# Fitting a helical minibinder to sconC

How do you cover a broad hydrophobic surface while satisfying the charged and polar groups around it? That is the problem posed by this mostly helical site on sconC, a subunit of the SCF E3 ubiquitin ligase complex from Neosartorya fischeri. The binder is an 84-residue, three-helix minibinder. All structures and binding outcomes here come from computation, not measurement.

Target sequence: MTTVTLTSSDGVDITVDRDVAERSILIKNMLEDLGESDEAIPIPNVNEVVLKKVIEWCTHHKNDPPSTGDDDDSRRKTTDIDEWDQKFMQVDQEMLFEIILAANYLDIKALLDVGCKTVANMIKGKSPEEIRKTFNIQNDFTPEEEDQIRRENEWAEE

Starting binder sequence: SEEARKVRRAKRILRGIVRRMRRKLRRIRRLHREGKTPFSKRILDAIEDIIDEFEEAVDNLNDLEALKAFGGFMRRFLRMMMRQ

Predicted complex (target, then binder):
Amino acid sequence: MTTVTLTSSDGVDITVDRDVAERSILIKNMLEDLGESDEAIPIPNVNEVVLKKVIEWCTHHKNDPPSTGDDDDSRRKTTDIDEWDQKFMQVDQEMLFEIILAANYLDIKALLDVGCKTVANMIKGKSPEEIRKTFNIQNDFTPEEEDQIRRENEWAEE
Amino acid sequence: SEEARKVRRAKRILRGIVRRMRRKLRRIRRLHREGKTPFSKRILDAIEDIIDEFEEAVDNLNDLEALKAFGGFMRRFLRMMMRQ
């Protein structure tokens, strides 16, 4: 079997190469459990648009070496994102967070790392004008948000 | 002035969001030390760096419209963290 079928949360079947799909640890484990089954793999938390973006990333990175684990790092600044990944993350904020959520659900640690670094780079050292331009959708604070913060402050020392 | 009052209120709200982010991260770090999460120390350190950048930006902004725009982004990030 050289391909697998994934079913998005909105019910769309997407056929991908097995080696691409296995960049997700979740999917890799499911495929090992299924053996030679042709069953589509349901992905209940990721819609078609987001799943296709994730597949695009996995396709580009399908030959990357496996992750080195969780404790071998030199402390690095948030600027170490290669040029292809930087371009890939040139998406609107909604898509950026959907990619991060999908990477977490699908257990794609390298994609999650790139997403988090992208967020840090969007805010690092920005002037008020750059903030307005980067995050140009304005959102008023809701009464519920104000109430939540007030309750938290009443019981906690600042 | 009314503008200054709105800025102070916005900052108070955003600082509250930062505190919630840090509380959630402390819980996740505790679970990591207990071996109960799949997240690497590198990813947790990256998340902490993001929270530090949020806090610094909130402290340095005095433009109400920038604070509102930034707040929307911060709320989305917190929502993502709460699902972890």

Each candidate adds one mutation to the best design so far, and only predicted improvements are kept.

## 1. I13N

With I13N, binding to the target would probably be compromised. In binder helix 1, Ile13 rests against the target's Phe141 and Ile149, whereas polar asparagine finds no lasting partner. The pose shifts, and binder Lys68 and Arg75 lose their salt bridges to target Asp140 and Glu145. This hydrophobic contact likely helps position the whole binder.

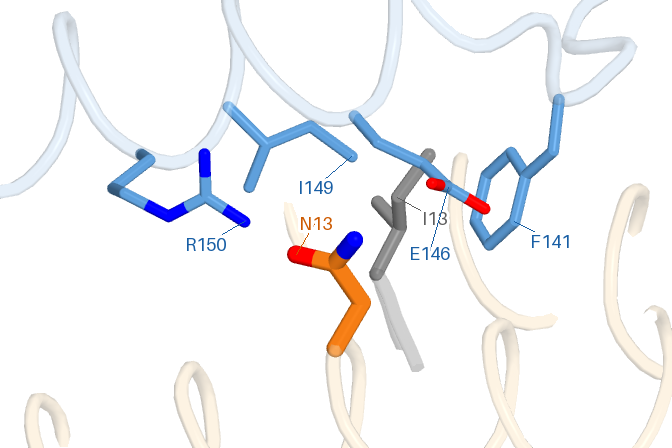
I13N, with the old side chain in gray, the new one in orange, and target residues including Phe141 and Ile149 in blue. Only one of the repeated predictions is pictured each time, with dashes for its possible hydrogen bonds; the text goes by what most predictions agree on, which may be fewer bonds.

## 2. R75W

For R75W, the computed result is a loss in binding relative to the best design so far. Tryptophan in helix 3 lies against target Glu145, Gln148 and Ile149, but cannot replace arginine's salt bridge to Glu145. Binder Arg79 takes over that pairing, while binder Ala10 and Lys68 lose hold of target Phe141 and Asp140. The added packing apparently fails to cover the cost.

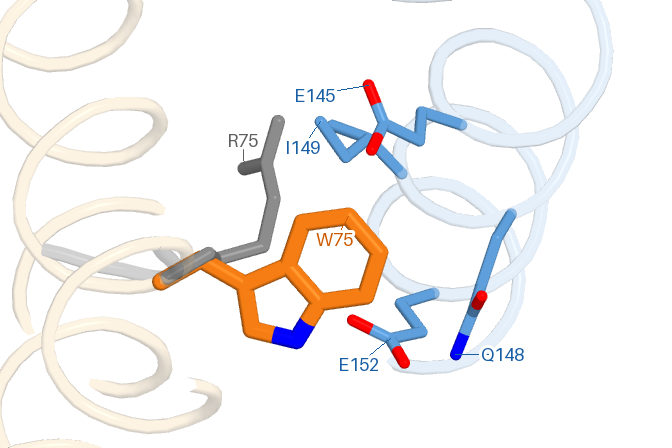
R75W near target Glu145, Gln148 and Ile149, with the old binder superimposed on the new pose.

## 3. K41R

K41R, in helix 2, has a neutral influence on predicted binding. Neither side chain engages the target consistently, and both are positive, so the interface has little reason to change. Lysine stays.

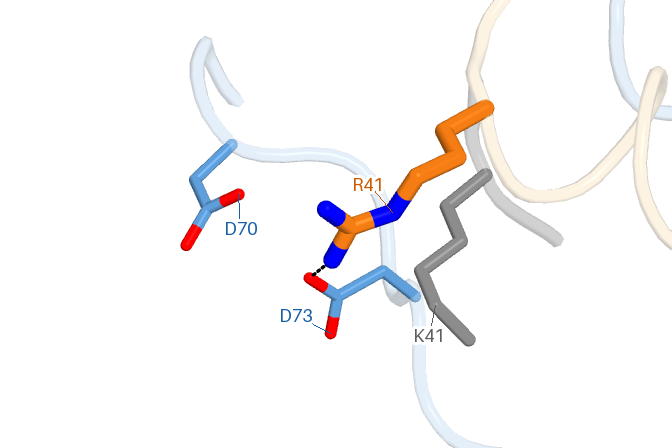
K41R, shown with target Asp70 and Asp73.

## 4. I50W

Against the best design so far, I50W keeps predicted affinity about level. In helix 2, Ile50 touches target Cys116, Val119 and Ala120, and tryptophan exchanges Ala120 for Ile100. The binder's loop gains contacts with target Leu101 and Asn104, but its Phe73 loses target Val119. Gains and losses may cancel, and the mutation is not kept.

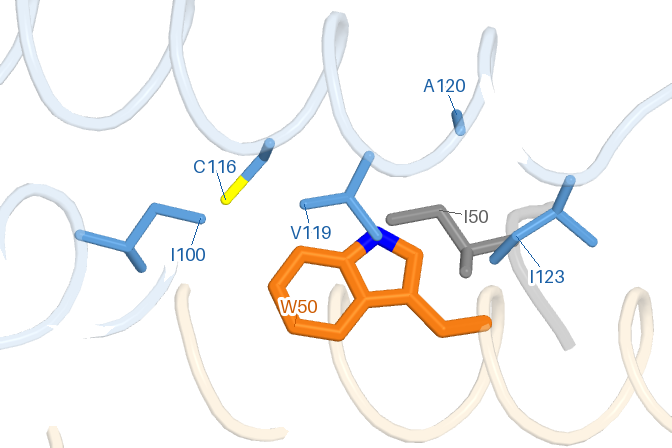
I50W among target Ile100, Cys116, Val119 and Ala120.

## 5. F73S

Honestly, F73S looks like a big step backward in the predictions. From helix 3, Phe73 nestles among target Gln93, Phe97, Val119, Met122, Ile123 and Phe135. The serine variant cannot be placed reliably on the target, so its contacts are unknown. A small polar side chain presumably leaves this largely greasy pocket unfilled.

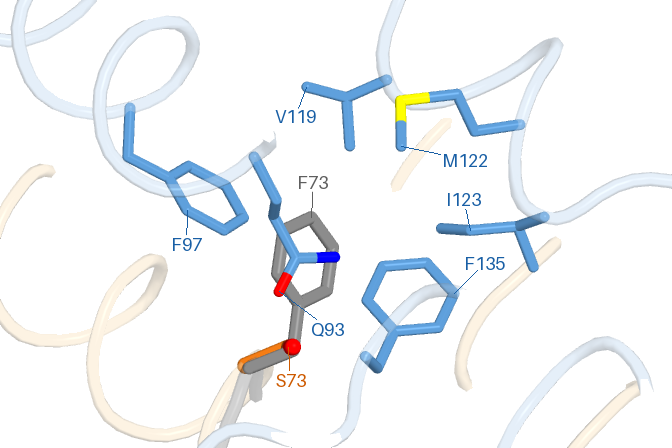
F73S with target residues including Phe97, Met122, Ile123 and Phe135.

## 6. F77L

With F77L, modelled binding deteriorates versus the best design so far. One turn further along helix 3, Phe77 spans target Phe97 and Val119, while leucine reaches only Phe97. Both side chains are hydrophobic, which suggests that the ring's reach matters here.

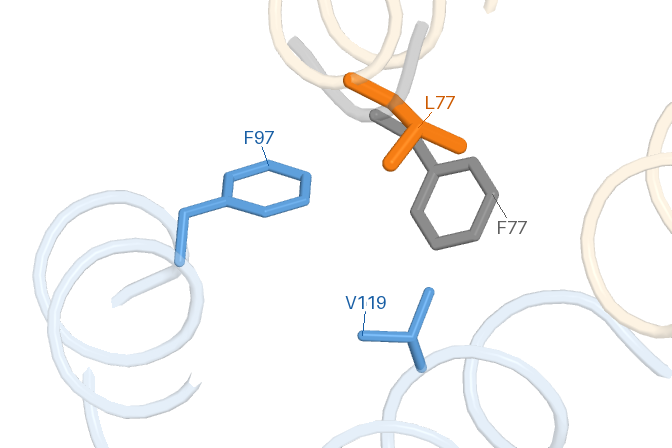
F77L beside target Phe97 and Val119.

## 7. E53L

Making E53L would probably improve binding. Glu53, in helix 2, lies against target Ile123 and Lys124 without forming a salt bridge. Leucine keeps those contacts and adds target Ala120. It plausibly suits this nonpolar surface, including the lysine's hydrocarbon stem, better than a partly buried charge does. E53L is carried forward.

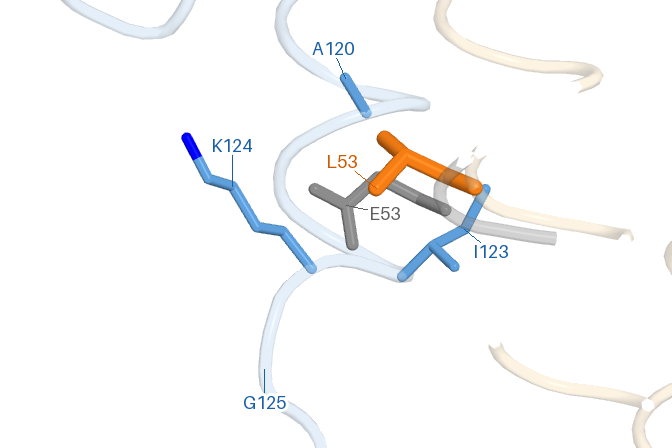
E53L alongside target Ala120, Ile123 and Lys124.

## 8. F70L

The prediction for F70L is a gain in binding over the E53L design. In helix 3, Phe70 contacts target Ile123, Ile131 and Phe135, and leucine retains only Phe135. Elsewhere some packing is lost, but binder Pro38 and Ser40 gain hydrogen bonds to target Asn104, and binder Arg42 meets target Leu112. The smaller side chain may let the binder settle differently, though the local contacts alone don't explain the gain. F70L is kept.

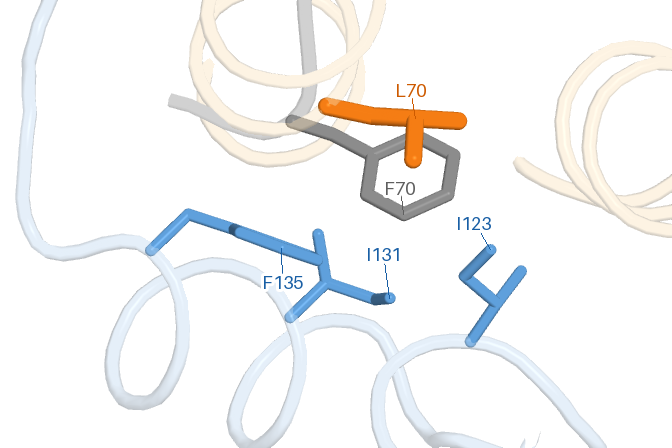
F70L with target Ile123, Ile131 and Phe135.

## 9. M21L

M21L, in helix 1, is predicted to disfavor binding relative to E53L+F70L. Neither residue makes a stable contact with the target, so the interface offers no explanation. An effect on the binder's own packing is possible.

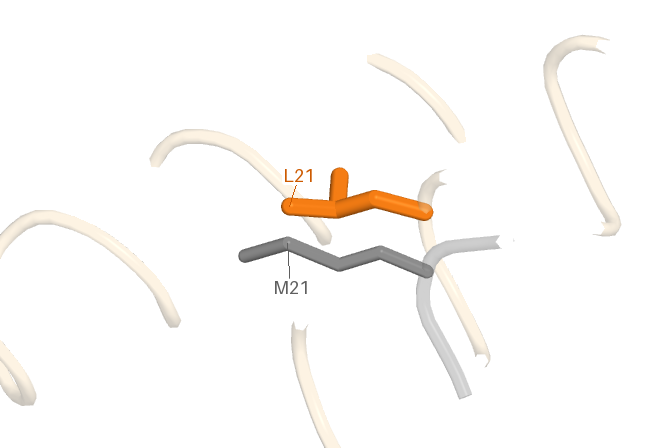
M21L, with no target residue near enough to draw.

## 10. I43S

Taking the best design so far as the baseline, I43S sharply lowers predicted affinity. Ile43, in helix 2, sits against target Asn104 and Leu112, while serine only grazes Leu112. The hydrogen bonds from binder Pro38 and Ser40 to target Asn104 disappear, and packing regained elsewhere doesn't compensate. Hydrophobic bulk here seems to brace the neighboring loop.

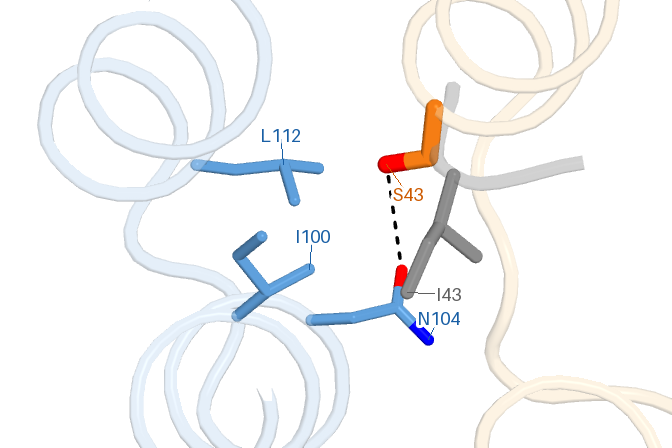
I43S near target Ile100, Asn104 and Leu112.

## 11. L53M

L53M looks like a step backward for predicted binding. Methionine still touches target Ala120 and Lys124 but loses Ile123, and binder Arg42 parts from target Lys109. A flexible, unbranched chain may fit this helix 2 position less snugly than leucine does.

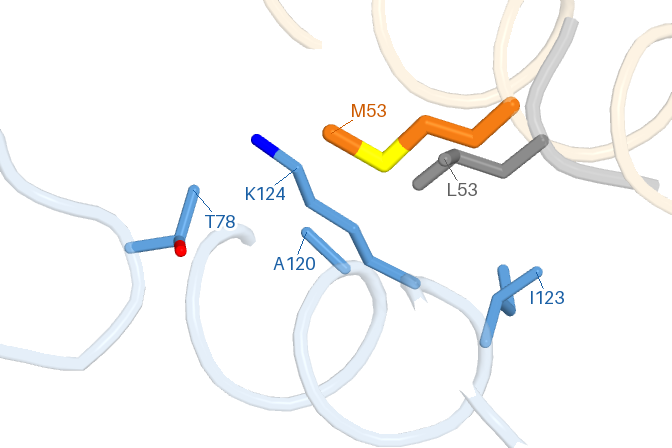
L53M with target Ala120, Ile123 and Lys124.

## 12. D63S

With D63S, computed binding deteriorates badly. In the loop before helix 3, Asp63 leans on target Pro128 and forms a salt bridge with target Arg132, and serine maintains neither. The distant hydrogen bonds to target Asn104 also go, despite some new packing by binder Phe39 and Ile50. The charge pair probably helps set the binder's overall position.

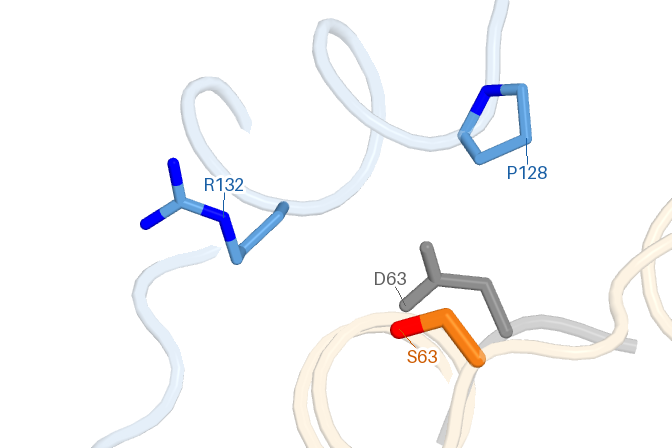
D63S beside target Pro128 and Arg132.

## 13. L53F

If L53F were made, binding would probably be severely compromised. Phenylalanine touches target Ala120, Ile123 and Lys124 just as leucine does, and the binder even gains contacts with target Cys116 and Asn139. The contacts don't explain this result, though the rigid ring may be too bulky for the spot. Leucine stays.

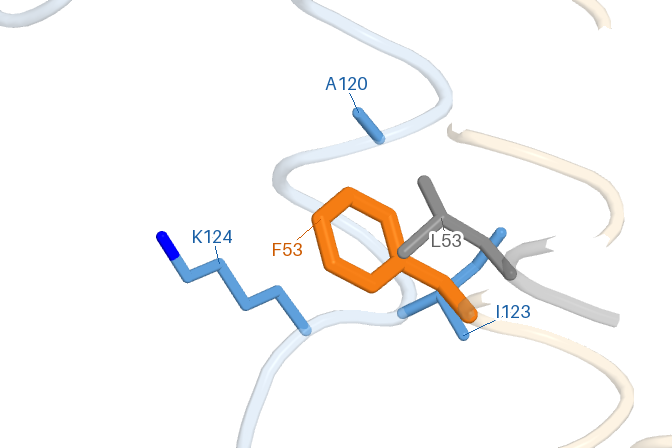
L53F against target Ala120, Ile123 and Lys124.

## 14. I43L

For I43L, the computed result is a gain in binding over the best design so far. Leucine keeps isoleucine's contacts with target Asn104 and Leu112. Meanwhile, binder Asp49 gains a salt bridge to target Arg76, and binder Arg83 reaches target Leu101. Moving the branch point while keeping the bulk that serine lacks may seat helix 2 better. I43L is carried forward.

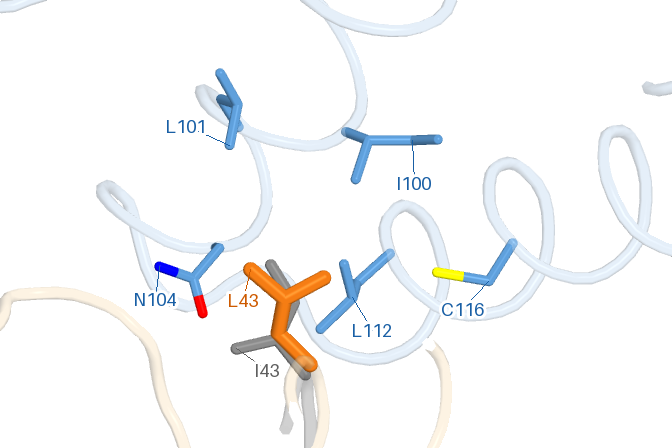
I43L among target residues including Leu101, Asn104 and Leu112.

## 15. G72S

G72S, in helix 3, is expected to have a neutral influence on binding. Gly72 only brushes target Asn139, while serine hydrogen bonds to the backbone of target Gln138. Binder Arg42 also gains a salt bridge to target Asp72. Such polar contacts may merely repay the cost of displacing water, and glycine stays.

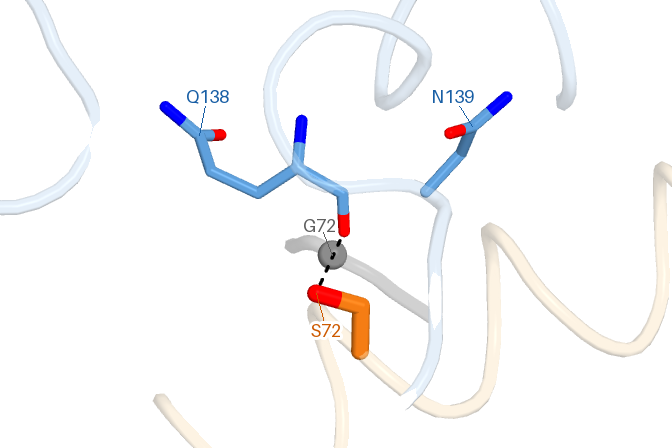
G72S next to target Gln138 and Asn139.

## What this target wants from a binder

The best design overall is I43L+E53L+F70L, which is predicted to bind far better than the start and has a confidently modelled interface.

Final binder sequence: SEEARKVRRAKRILRGIVRRMRRKLRRIRRLHREGKTPFSKRLLDAIEDIIDLFEEAVDNLNDLEALKALGGFMRRFLRMMMRQ

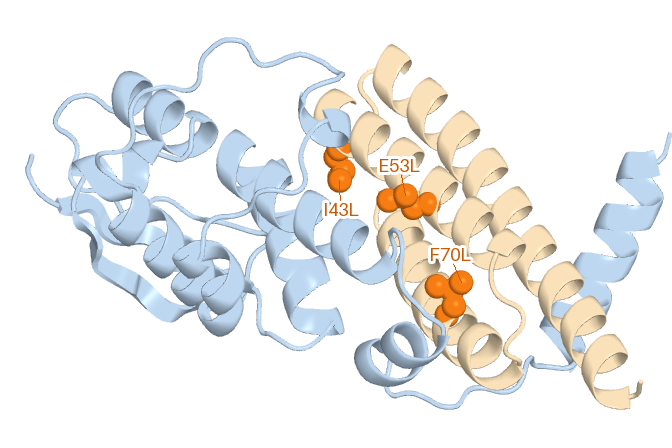
The final complex, with the target in pale blue, the binder in pale orange, and side chains that differ from the start as orange spheres.

The predictions favor an aromatic center, with binder Phe73 filling the pocket around target Phe97, Met122 and Phe135, and binder Phe77 alongside. Around it they favor medium-sized aliphatic side chains: binder Ile13 against target Phe141 and Ile149, binder Leu43 against target Asn104 and Leu112, and binder Leu53 against target Ala120, Ile123 and Lys124. Leucine is also preferred to phenylalanine at binder position 70, perhaps for indirect reasons.

At the rim, the predictions favor keeping binder Asp63 paired with target Arg132 and binder Arg75 with target Glu145. Hydrogen bonds from the binder's loop to target Asn104 also accompany the best designs. The changes predicted to hurt are small polar residues at the hydrophobic anchors, removal of those charge pairs, methionine or phenylalanine at binder position 53, and leucine at binder position 21. Extra contacts alone are no assurance of better predicted binding.